The target was a bacterial acyl carrier protein, with this sequence: MNERNNLSNTSNAANDNVVLADLGTMIREVIGEEWAEDVPIEMETSFAKDLELESIEFVALAERLKEKFGKEVDFAGWLGSMELEQILQLRVGQLVEFIVRCNSASPTA

The starting binder was a nanobody (VHH) of 113 residues: DVQLQASGGGSVQAGGSLRLSCVASQNILSFIVTGWYRQVPGSQRERVALIHGDSLYYAGSVEGRFTISRDNAKNSIYLQMNNLKPEDSAVYYCRAIRRGSYWGQGTQVTVSS

A model of the two together, with the target as the first chain:
């Protein structure tokens, strides 16, 4: 029952865009290489196929997500609930939606 | 293990045209971004035109004059350069990005006044 503050899709889309921009910055910082600056990071971007993130980069990203969005965003736990095939197909947009859901689930906290 | 061979440069008068080609040794669709950069001695390489999926990017200074395209069957990308200006003179490099990046060796374009 997490539909407490169901605003318009426009409001959710704007929140998605802000989270996507923050994630893009974090991902490029975690990679830390010049070529990443020329790679668009979009909702459809795949972590494994497009970015080819390594395990240490996933760990670093999890730490930055916790710092930015708080303990409610448990990226490692979320990945742990997935089958390997789901992780291999994981898109940046799914993480955006996860973060937005975590924030929406606790609007009064 | 990825080789990019750029060609098609040369000398032209202002207002002229050139077509650059770049052939990859691997399937061009395996890269998330492909495209062209250019560099004048003493300056940083700058983006000229990029392909990302079905999306195209052009630097403002070349928009309307340059057209990037690709031929997946030939593992090639192209840069059609029309209405060339002296400030377009540079070494042009093709690039392919897939966790890291690969550069072609460059092809010189010289535009005379």
């Amino acid at each position: 029952m997490n539909e407490r503050n169901n605003l318009s899709n426009t409001s959710n889309a704007a929140n998605d865009n802000v989270v996507l921009a923050d994630l893009g910055t974090m991902i490029r910082e975690v990679i830390g290489e010049e070529w990443a600056e020329d790679v668009p990071i979009e909702m459809e971007t795949s972590f494994a196929k497009d970015l080819e993130l390594e395990s240490i980069e996933f760990v670093a990203l999890a730490e930055r997500l916790k710092e930015k969005f708080g303990k409610e965003v448990d990226f490692a736990g979320w990945l742990g609930s997935m089958e390997l095939e789901q992780i291999l197909q994981l898109r940046v947009g799914q993480l955006v939606e996860f973060i937005v859901r975590c924030n929406s689930a606790s609007p009064t906290a | 293990d990825v080789q990019l061979q750029a060609s098609g440069g040369g000398s032209v008068q202002a207002g002229g045209s050139l077509r650059l080609s770049c052939v990859a040794s691997q399937n061009i669709l395996s890269f998330i971004v492909t495209g062209w950069y250019r560099q004048v001695p003493g300056s940083q390489r700058e983006r000229v035109a990029l392909i990302h999926g079905d999306s195209l990017y052009y630097a403002g200074s070349v928009e309307g004059r340059f057209t990037i395209s690709r031929d997946n069957a030939k593992n090639s990308i192209y840069l059609q350069m029309n209405n060339l200006k002296p400030e377009d003179s540079a070494v042009y490099y093709c690039r392919a990005i897939r966790r890291g990046s690969y550069w072609g060796q460059g092809t010189q374009v010289t535009v005379s006044s």

The site was an acidic stretch of helices and loops, where the target's D38, D50, E52, E54 and E57 lay among the nonpolar W35, V39 and P40. The nanobody approached it with all three CDR loops and with framework residues Y37 and R47. Positions are numbered sequentially along each chain, without an antibody numbering scheme.

All structures and changes in binding described here were computed, and none was measured. Each candidate was compared with the parent, the best design up to that point.

## Candidate 1: positions 33 and 55

V to F at position 33 in CDR1, together with S to R at position 55 in CDR2, lowered predicted affinity. In the parent, V33 had rested against the target's V39, while S55 had made no lasting contact. Both replacements were much larger, but the candidate could not be placed reliably on the target, so neither could be singled out as the cause. The starting design remained the parent.

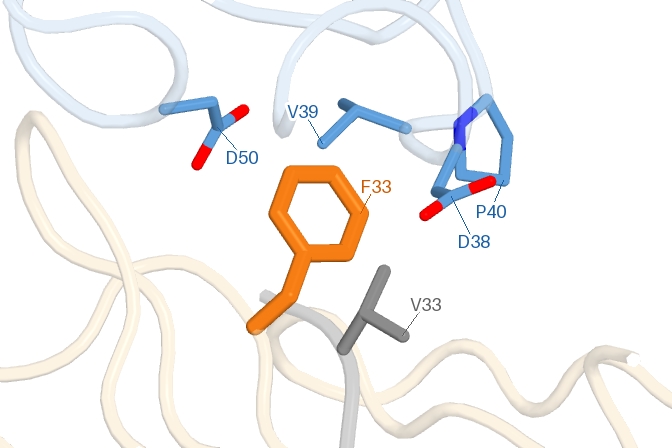
V to F at binder position 33 near the target's D38, V39, P40 and D50, with the old side chain in gray, the new one in orange and target residues in blue. Only one of the repeated predictions is pictured each time, with dashes for its possible hydrogen bonds; the text follows the consensus of the predictions, so the two can differ.

## Candidate 2: position 99

R to K at position 99 in CDR3 left predicted binding about the same. R99 had packed against the target's W35, E52 and E54 and formed salt bridges with E54 and E57. K99 kept those bridges and the packing on W35 and E52, and added a hydrogen bond to the E52 backbone. A long, positively charged side chain of either kind seemed to suit this acidic cluster. The parent kept R99.

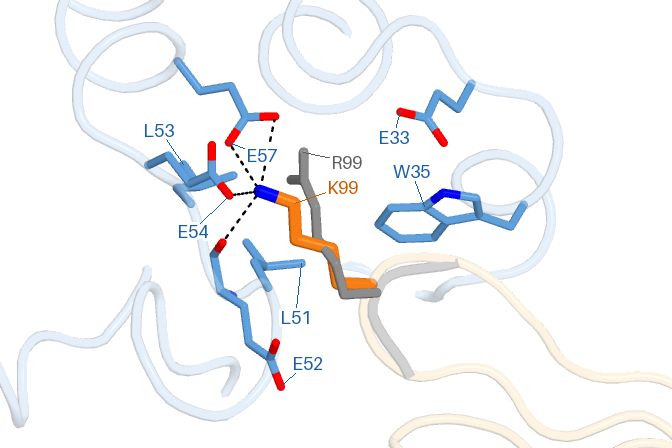
R to K at binder position 99, with the target's W35, E52, E54 and E57 among the residues drawn.

## Candidate 3: positions 97 and 101

With I to L at position 97 and S to G at position 101, both in CDR3, the candidate came out far behind in the prediction. I97 had packed against the target's W35, which S101 only grazed. One mutation reshaped a nonpolar contact and the other could have loosened the loop, but no dependable model of the complex emerged to distinguish these effects. Both were dropped.

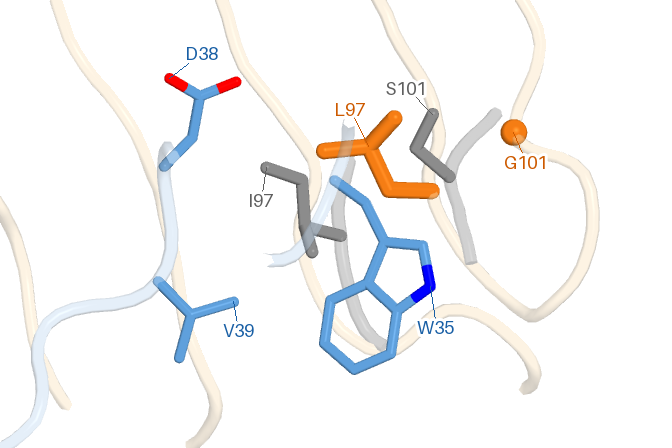
I to L at binder position 97 and S to G at position 101, with the target's W35, D38 and V39.

## Candidate 4: position 97

I to L at position 97, on its own, was predicted to impair binding severely. The binding mode again became uncertain, so this mutation was enough for a large loss without the glycine at 101. Isoleucine and leucine are equal in size, but isoleucine branches closer to the backbone. That shape may have mattered for the fit against the target's W35 or for the local conformation of CDR3. I97 stayed.

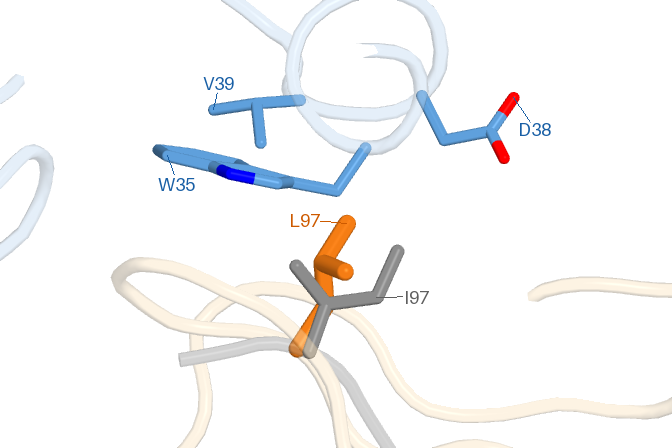
I to L at binder position 97, beside the target's W35, D38 and V39.

## Candidate 5: positions 52 and 98

Predicted affinity was much lower after H to N at position 52 in CDR2 and R to Y at position 98 in CDR3. The H52 ring had lain against the target's P40, and R98 had just reached the target's E52. The pair removed a ring from one contact and a positive charge from beside an acidic residue. Either could have mattered, and the candidate's placement was too uncertain to say which. Neither was kept.

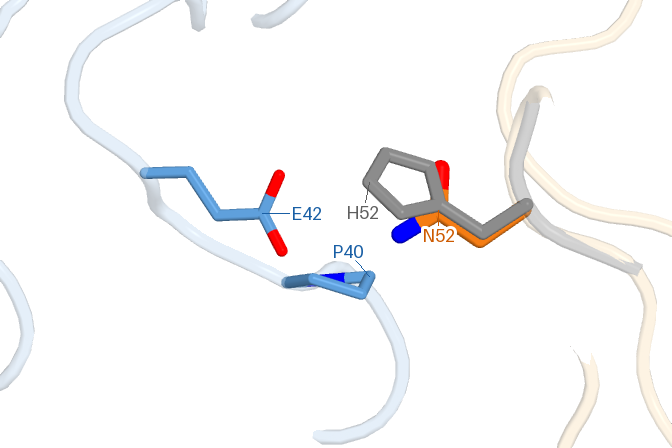
H to N at binder position 52 near the target's P40 and E42, with the variant laid onto the parent's pose.

## Candidate 6: position 57

Y to R at position 57 in CDR2 came out ahead in the prediction. Neither side chain made a persistent contact with the target, so the contacts did not explain the gain. Longer-range attraction between arginine and the acidic surface was one possibility. The design with R57 became the parent.

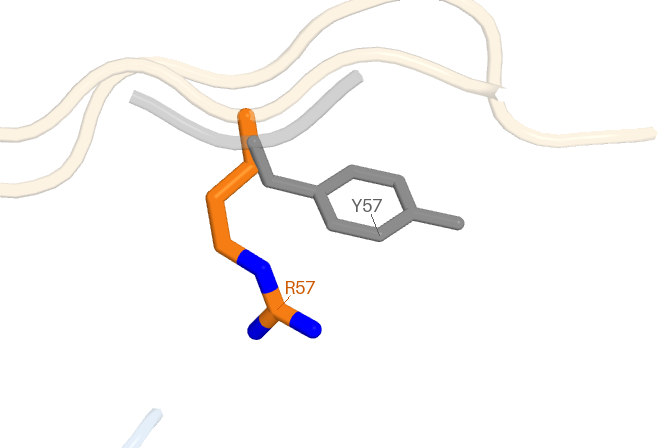
Y to R at binder position 57, with no target residue close enough to be drawn.

## Candidate 7: positions 33 and 53

Combining V to F at position 33 with G to R at position 53 in CDR2 was predicted to impair binding greatly. In this parent, V33 only brushed the target's D38, V39 and P40, and G53 had no stable contact. The candidate found no well-defined position on the target. As in candidate 1, F33 had arrived alongside a new arginine in CDR2, which left its own effect unresolved. The parent was unchanged.

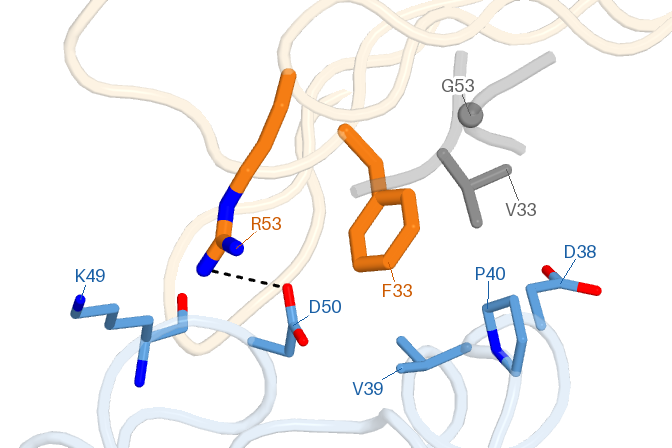
V to F at binder position 33 and G to R at position 53, with the target's D38, V39, P40, K49 and D50.

## Candidate 8: positions 32 and 33

I to P at position 32 and V to F at position 33, neighbours in CDR1, raised predicted affinity. I32 had packed against the target's V39 and D50, whereas P32 kept only D50. The F33 ring covered V39, P40 and D50, turning the valine's glancing contact into broad packing. Proline restricts the backbone and may have helped to present that ring, though the pair could not be separated here.

The rest of the interface shifted too. The binder's L50 gained packing on the target's P40, and H52 gained a hydrogen bond to the target's D50. At the target's D38, Y37 lost its hydrogen bond, and R47 traded its packing and salt bridge for a hydrogen bond to the backbone. Both mutations were carried forward.

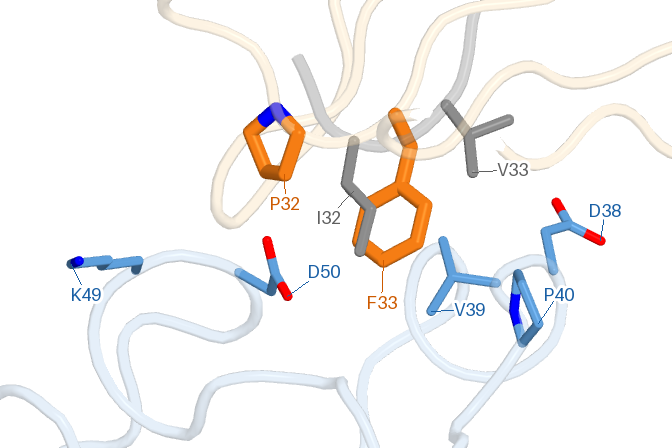
I to P at binder position 32 and V to F at position 33, with the target's D38, V39, P40, K49 and D50.

## Candidate 9: position 57

R to H at position 57 was predicted to improve binding. By this stage R57 had come into contact with the target, packing on P40 and forming a salt bridge with E42. H57 kept the packing and made a hydrogen bond to E42 instead. The binder's F33 also reached the target's L51, while H52 packed on P40 and moved its hydrogen bond from D50 to T45.

The compact ring may have let CDR2 settle more closely around P40, outweighing the lost salt bridge. Ring shape alone was an unlikely explanation, since the original tyrosine had made no lasting contact, albeit with a different CDR1. H57 passed into the new parent.

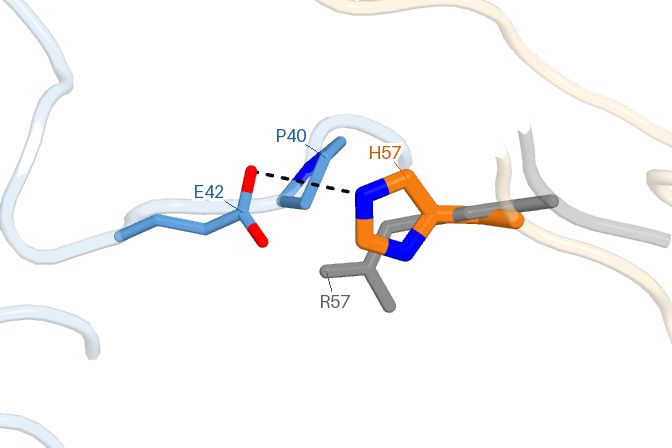
R to H at binder position 57, beside the target's P40 and E42.

## Candidate 10: positions 53 and 55

G to R at position 53 with S to R at position 55 fell far behind in the prediction. G53 had made no regular contact, and S55 had only skimmed the target's E42. Added positive charge might have suited the acidic surface, yet no reliable binding mode was found. Every candidate with arginine at either position had fared poorly, perhaps because the CDR2 turn did not tolerate the bulk, but neither mutation had been tested alone. Both were discarded.

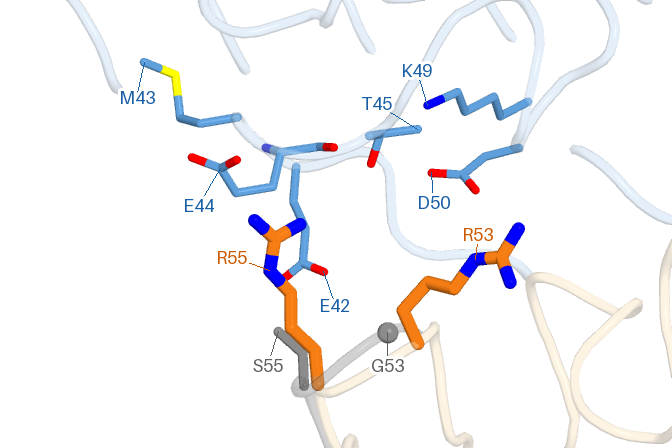
G to R at binder position 53 and S to R at position 55, with the variant laid onto the parent's pose near the target's E42, T45, K49 and D50.

## Candidate 11: position 32

P to I at position 32, a return to the starting residue, gave a much lower predicted affinity. P32 had packed only against the target's D50, yet without it the whole complex became uncertain. This suggested that proline contributed by shaping CDR1. Candidates 1 and 7 had also paired I32 with F33 and fallen behind, consistent with the phenylalanine depending on its neighbour. P32 was retained.

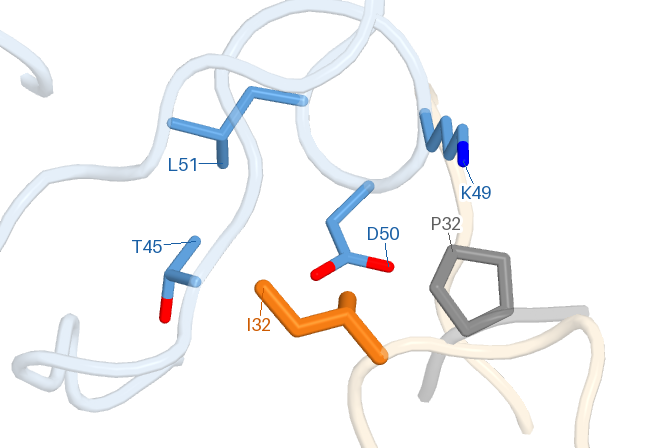
P to I at binder position 32, with the target's T45, K49, D50 and L51.

## Candidate 12: positions 33 and 100

F to V at position 33, along with G to S at position 100 in CDR3, was predicted to weaken binding sharply. F33 had spanned the target's V39, P40, D50 and L51, while G100 lay at the edge of W35. Valine was probably too small to cover the same patch, but the serine could also have disturbed CDR3. With no trustworthy placement, the loss could not be assigned to either. The parent stood.

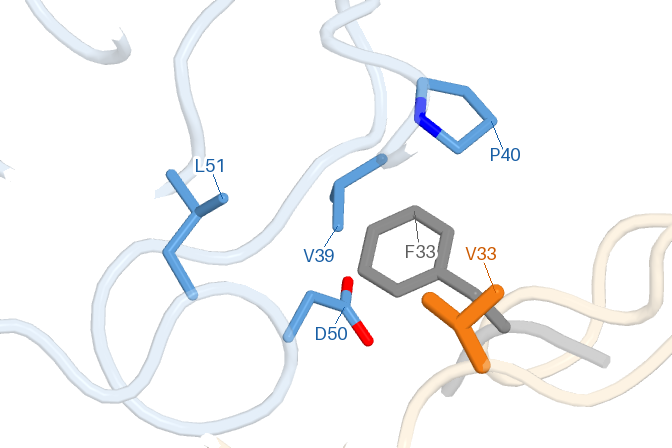
F to V at binder position 33, facing the target's V39, P40, D50 and L51.

## Candidate 13: position 33

After F to L at position 33 alone, predicted affinity was far lower. Leucine preserved the nonpolar character, but the candidate no longer had a clear binding mode. With P32 beside it, this position appeared to need the breadth of a flat aromatic ring to reach across the target's V39, P40, D50 and L51. F33 stayed.

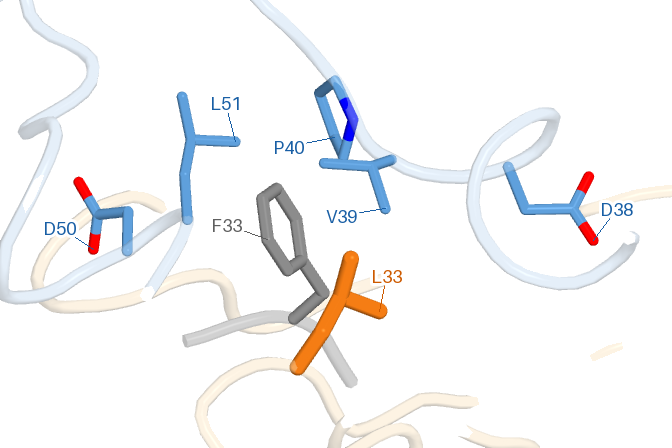
F to L at binder position 33, with the target's D38, V39, P40, D50 and L51.

## Candidate 14: position 98

R to N at position 98 came out behind in the prediction. In this parent, R98 formed a salt bridge with the target's E52, which the shorter, neutral N98 hardly reached. The lost charge pairing was the likely cause, and it may also have contributed when tyrosine took this position in candidate 5. The parent kept R98.

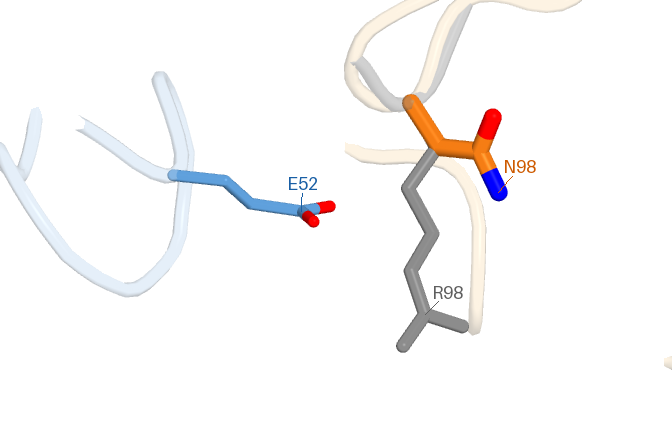
R to N at binder position 98, next to the target's E52.

## Candidate 15: position 32

P to F at position 32 was predicted to impair binding. Where proline had touched only the target's D50, F32 packed against W35, V39, T45, D50 and L51. The binder's Y37 and H52 also regained hydrogen bonds to the target's D38 and D50, respectively.

However, F33 lost its packing on D50 and L51, and the binder's L50 lost P40. The new ring seemed to compete with F33 for the same surface while giving up proline's backbone restraint, so broader contact at one position did not help the whole. The mutation was not kept.

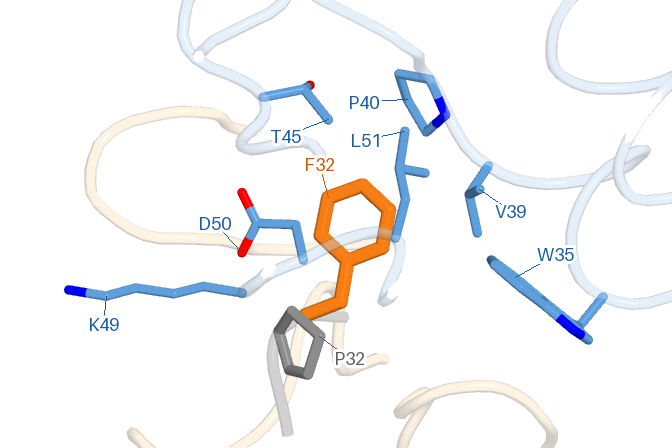
P to F at binder position 32, with the target's W35, V39, P40, T45, K49, D50 and L51.

## Candidate 16: positions 55 and 98

The pairing of S to P at position 55 and R to G at position 98 ended far behind in the prediction. S55 had lightly touched the target's E42, and R98 had made the salt bridge to E52, which glycine could not supply. The drop exceeded that with N98, perhaps because glycine loosened CDR3 or proline strained CDR2. The complex was too poorly defined to tell, and both mutations were dropped.

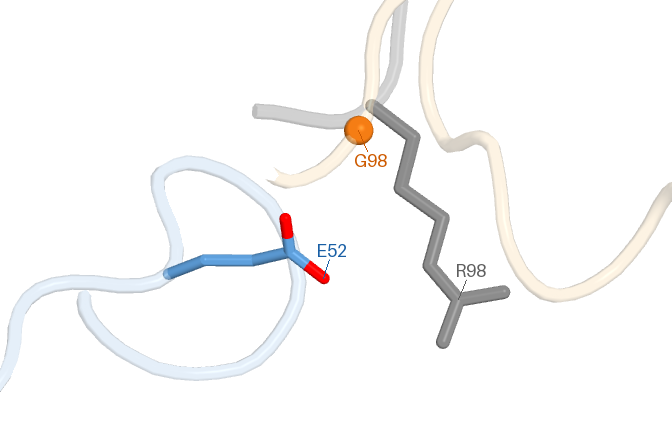
R to G at binder position 98, near the target's E52.

## Candidate 17: position 50

L to S at position 50 in CDR2 greatly lowered predicted affinity. L50 had packed against the target's P40, and the small, polar serine held no contact. The binder's F33 also lost its packing on the target's D50 and L51, and H52 lost its hydrogen bond to T45. Leucine therefore seemed to support the neighbouring contacts as well as making its own. L50 was retained.

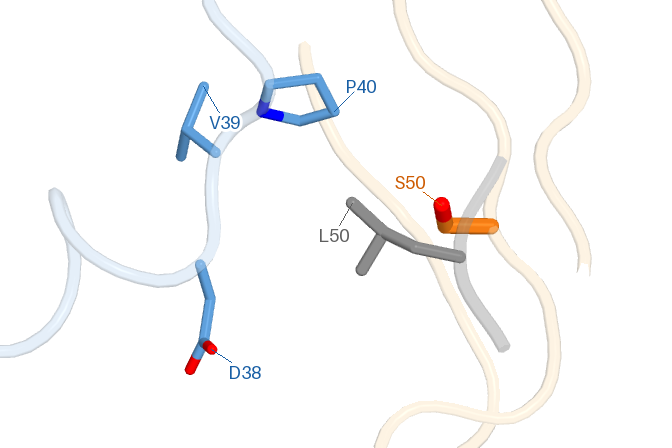
L to S at binder position 50, with the target's D38, V39 and P40.

## Candidate 18: positions 32 and 55

P to R at position 32 with S to N at position 55 was predicted to impair binding substantially. R32 kept proline's packing on the target's D50, and added packing on K49 and a hydrogen bond to its backbone. N55 lost the serine's faint contact with E42.

Elsewhere in the binder, H52 exchanged its P40 packing and T45 hydrogen bond for a hydrogen bond to D50, and I97 lost packing on V39. R95 gained packing on W35, and the R99 backbone gained a hydrogen bond to E52, but these evidently did not compensate. The result matched the other replacements of P32, although N55 could have contributed. Neither mutation was kept.

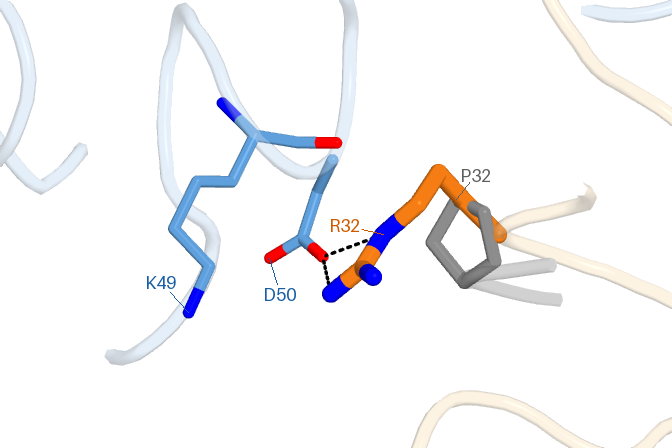
P to R at binder position 32, beside the target's K49 and D50.

## The best design

Candidate 9 was the best design overall and came out far ahead of the start in the prediction, with a confidently modelled interface. It carried I to P at position 32, V to F at position 33 and Y to H at position 57.

Its sequence was: DVQLQASGGGSVQAGGSLRLSCVASQNILSFPFTGWYRQVPGSQRERVALIHGDSLHYAGSVEGRFTISRDNAKNSIYLQMNNLKPEDSAVYYCRAIRRGSYWGQGTQVTVSS

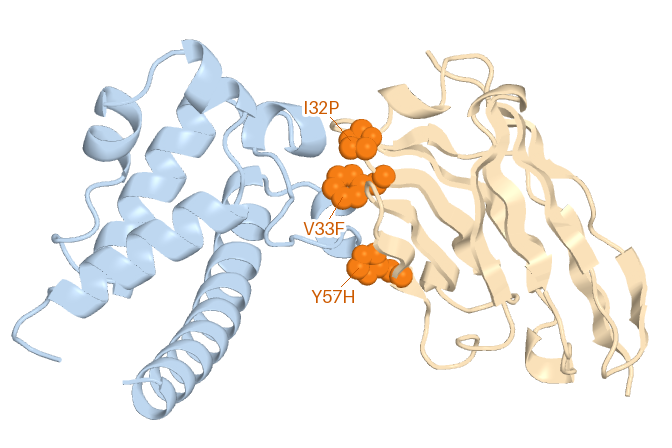
The whole final complex, with the target in pale blue, the binder in pale orange and the side chains that differ from the start as orange spheres.

## What this target wants from a binder

The predictions favored close packing around the target's V39, P40 and L51. This meant an aromatic F33 with P32 beside it, and a nonpolar L50 against P40. H52 and H57 also packed on P40, while making hydrogen bonds to the target's T45 and E42, respectively. Against the target's W35 and V39, the favored residue was I97, for which even leucine was a poor substitute.

Around this core, the predictions favored positive charge where it had an acidic partner. The binder's R98 paired with the target's E52, and R99 with E33, E54 and E57, although lysine at 99 had done about as well in the starting design. The binder's R95, Y37 and R47 all met the target's D38, but none was mutated, so their importance remained untested.

The predictions argued against replacing P32, shrinking F33 or L50, altering the branching at 97 and removing the charge at 98. Arginine at 53 or 55 appeared only in candidates that fell behind, always alongside another mutation. Extra charge or extra contact was no assurance of higher predicted affinity, particularly when it disturbed the packing around the target's V39 and P40.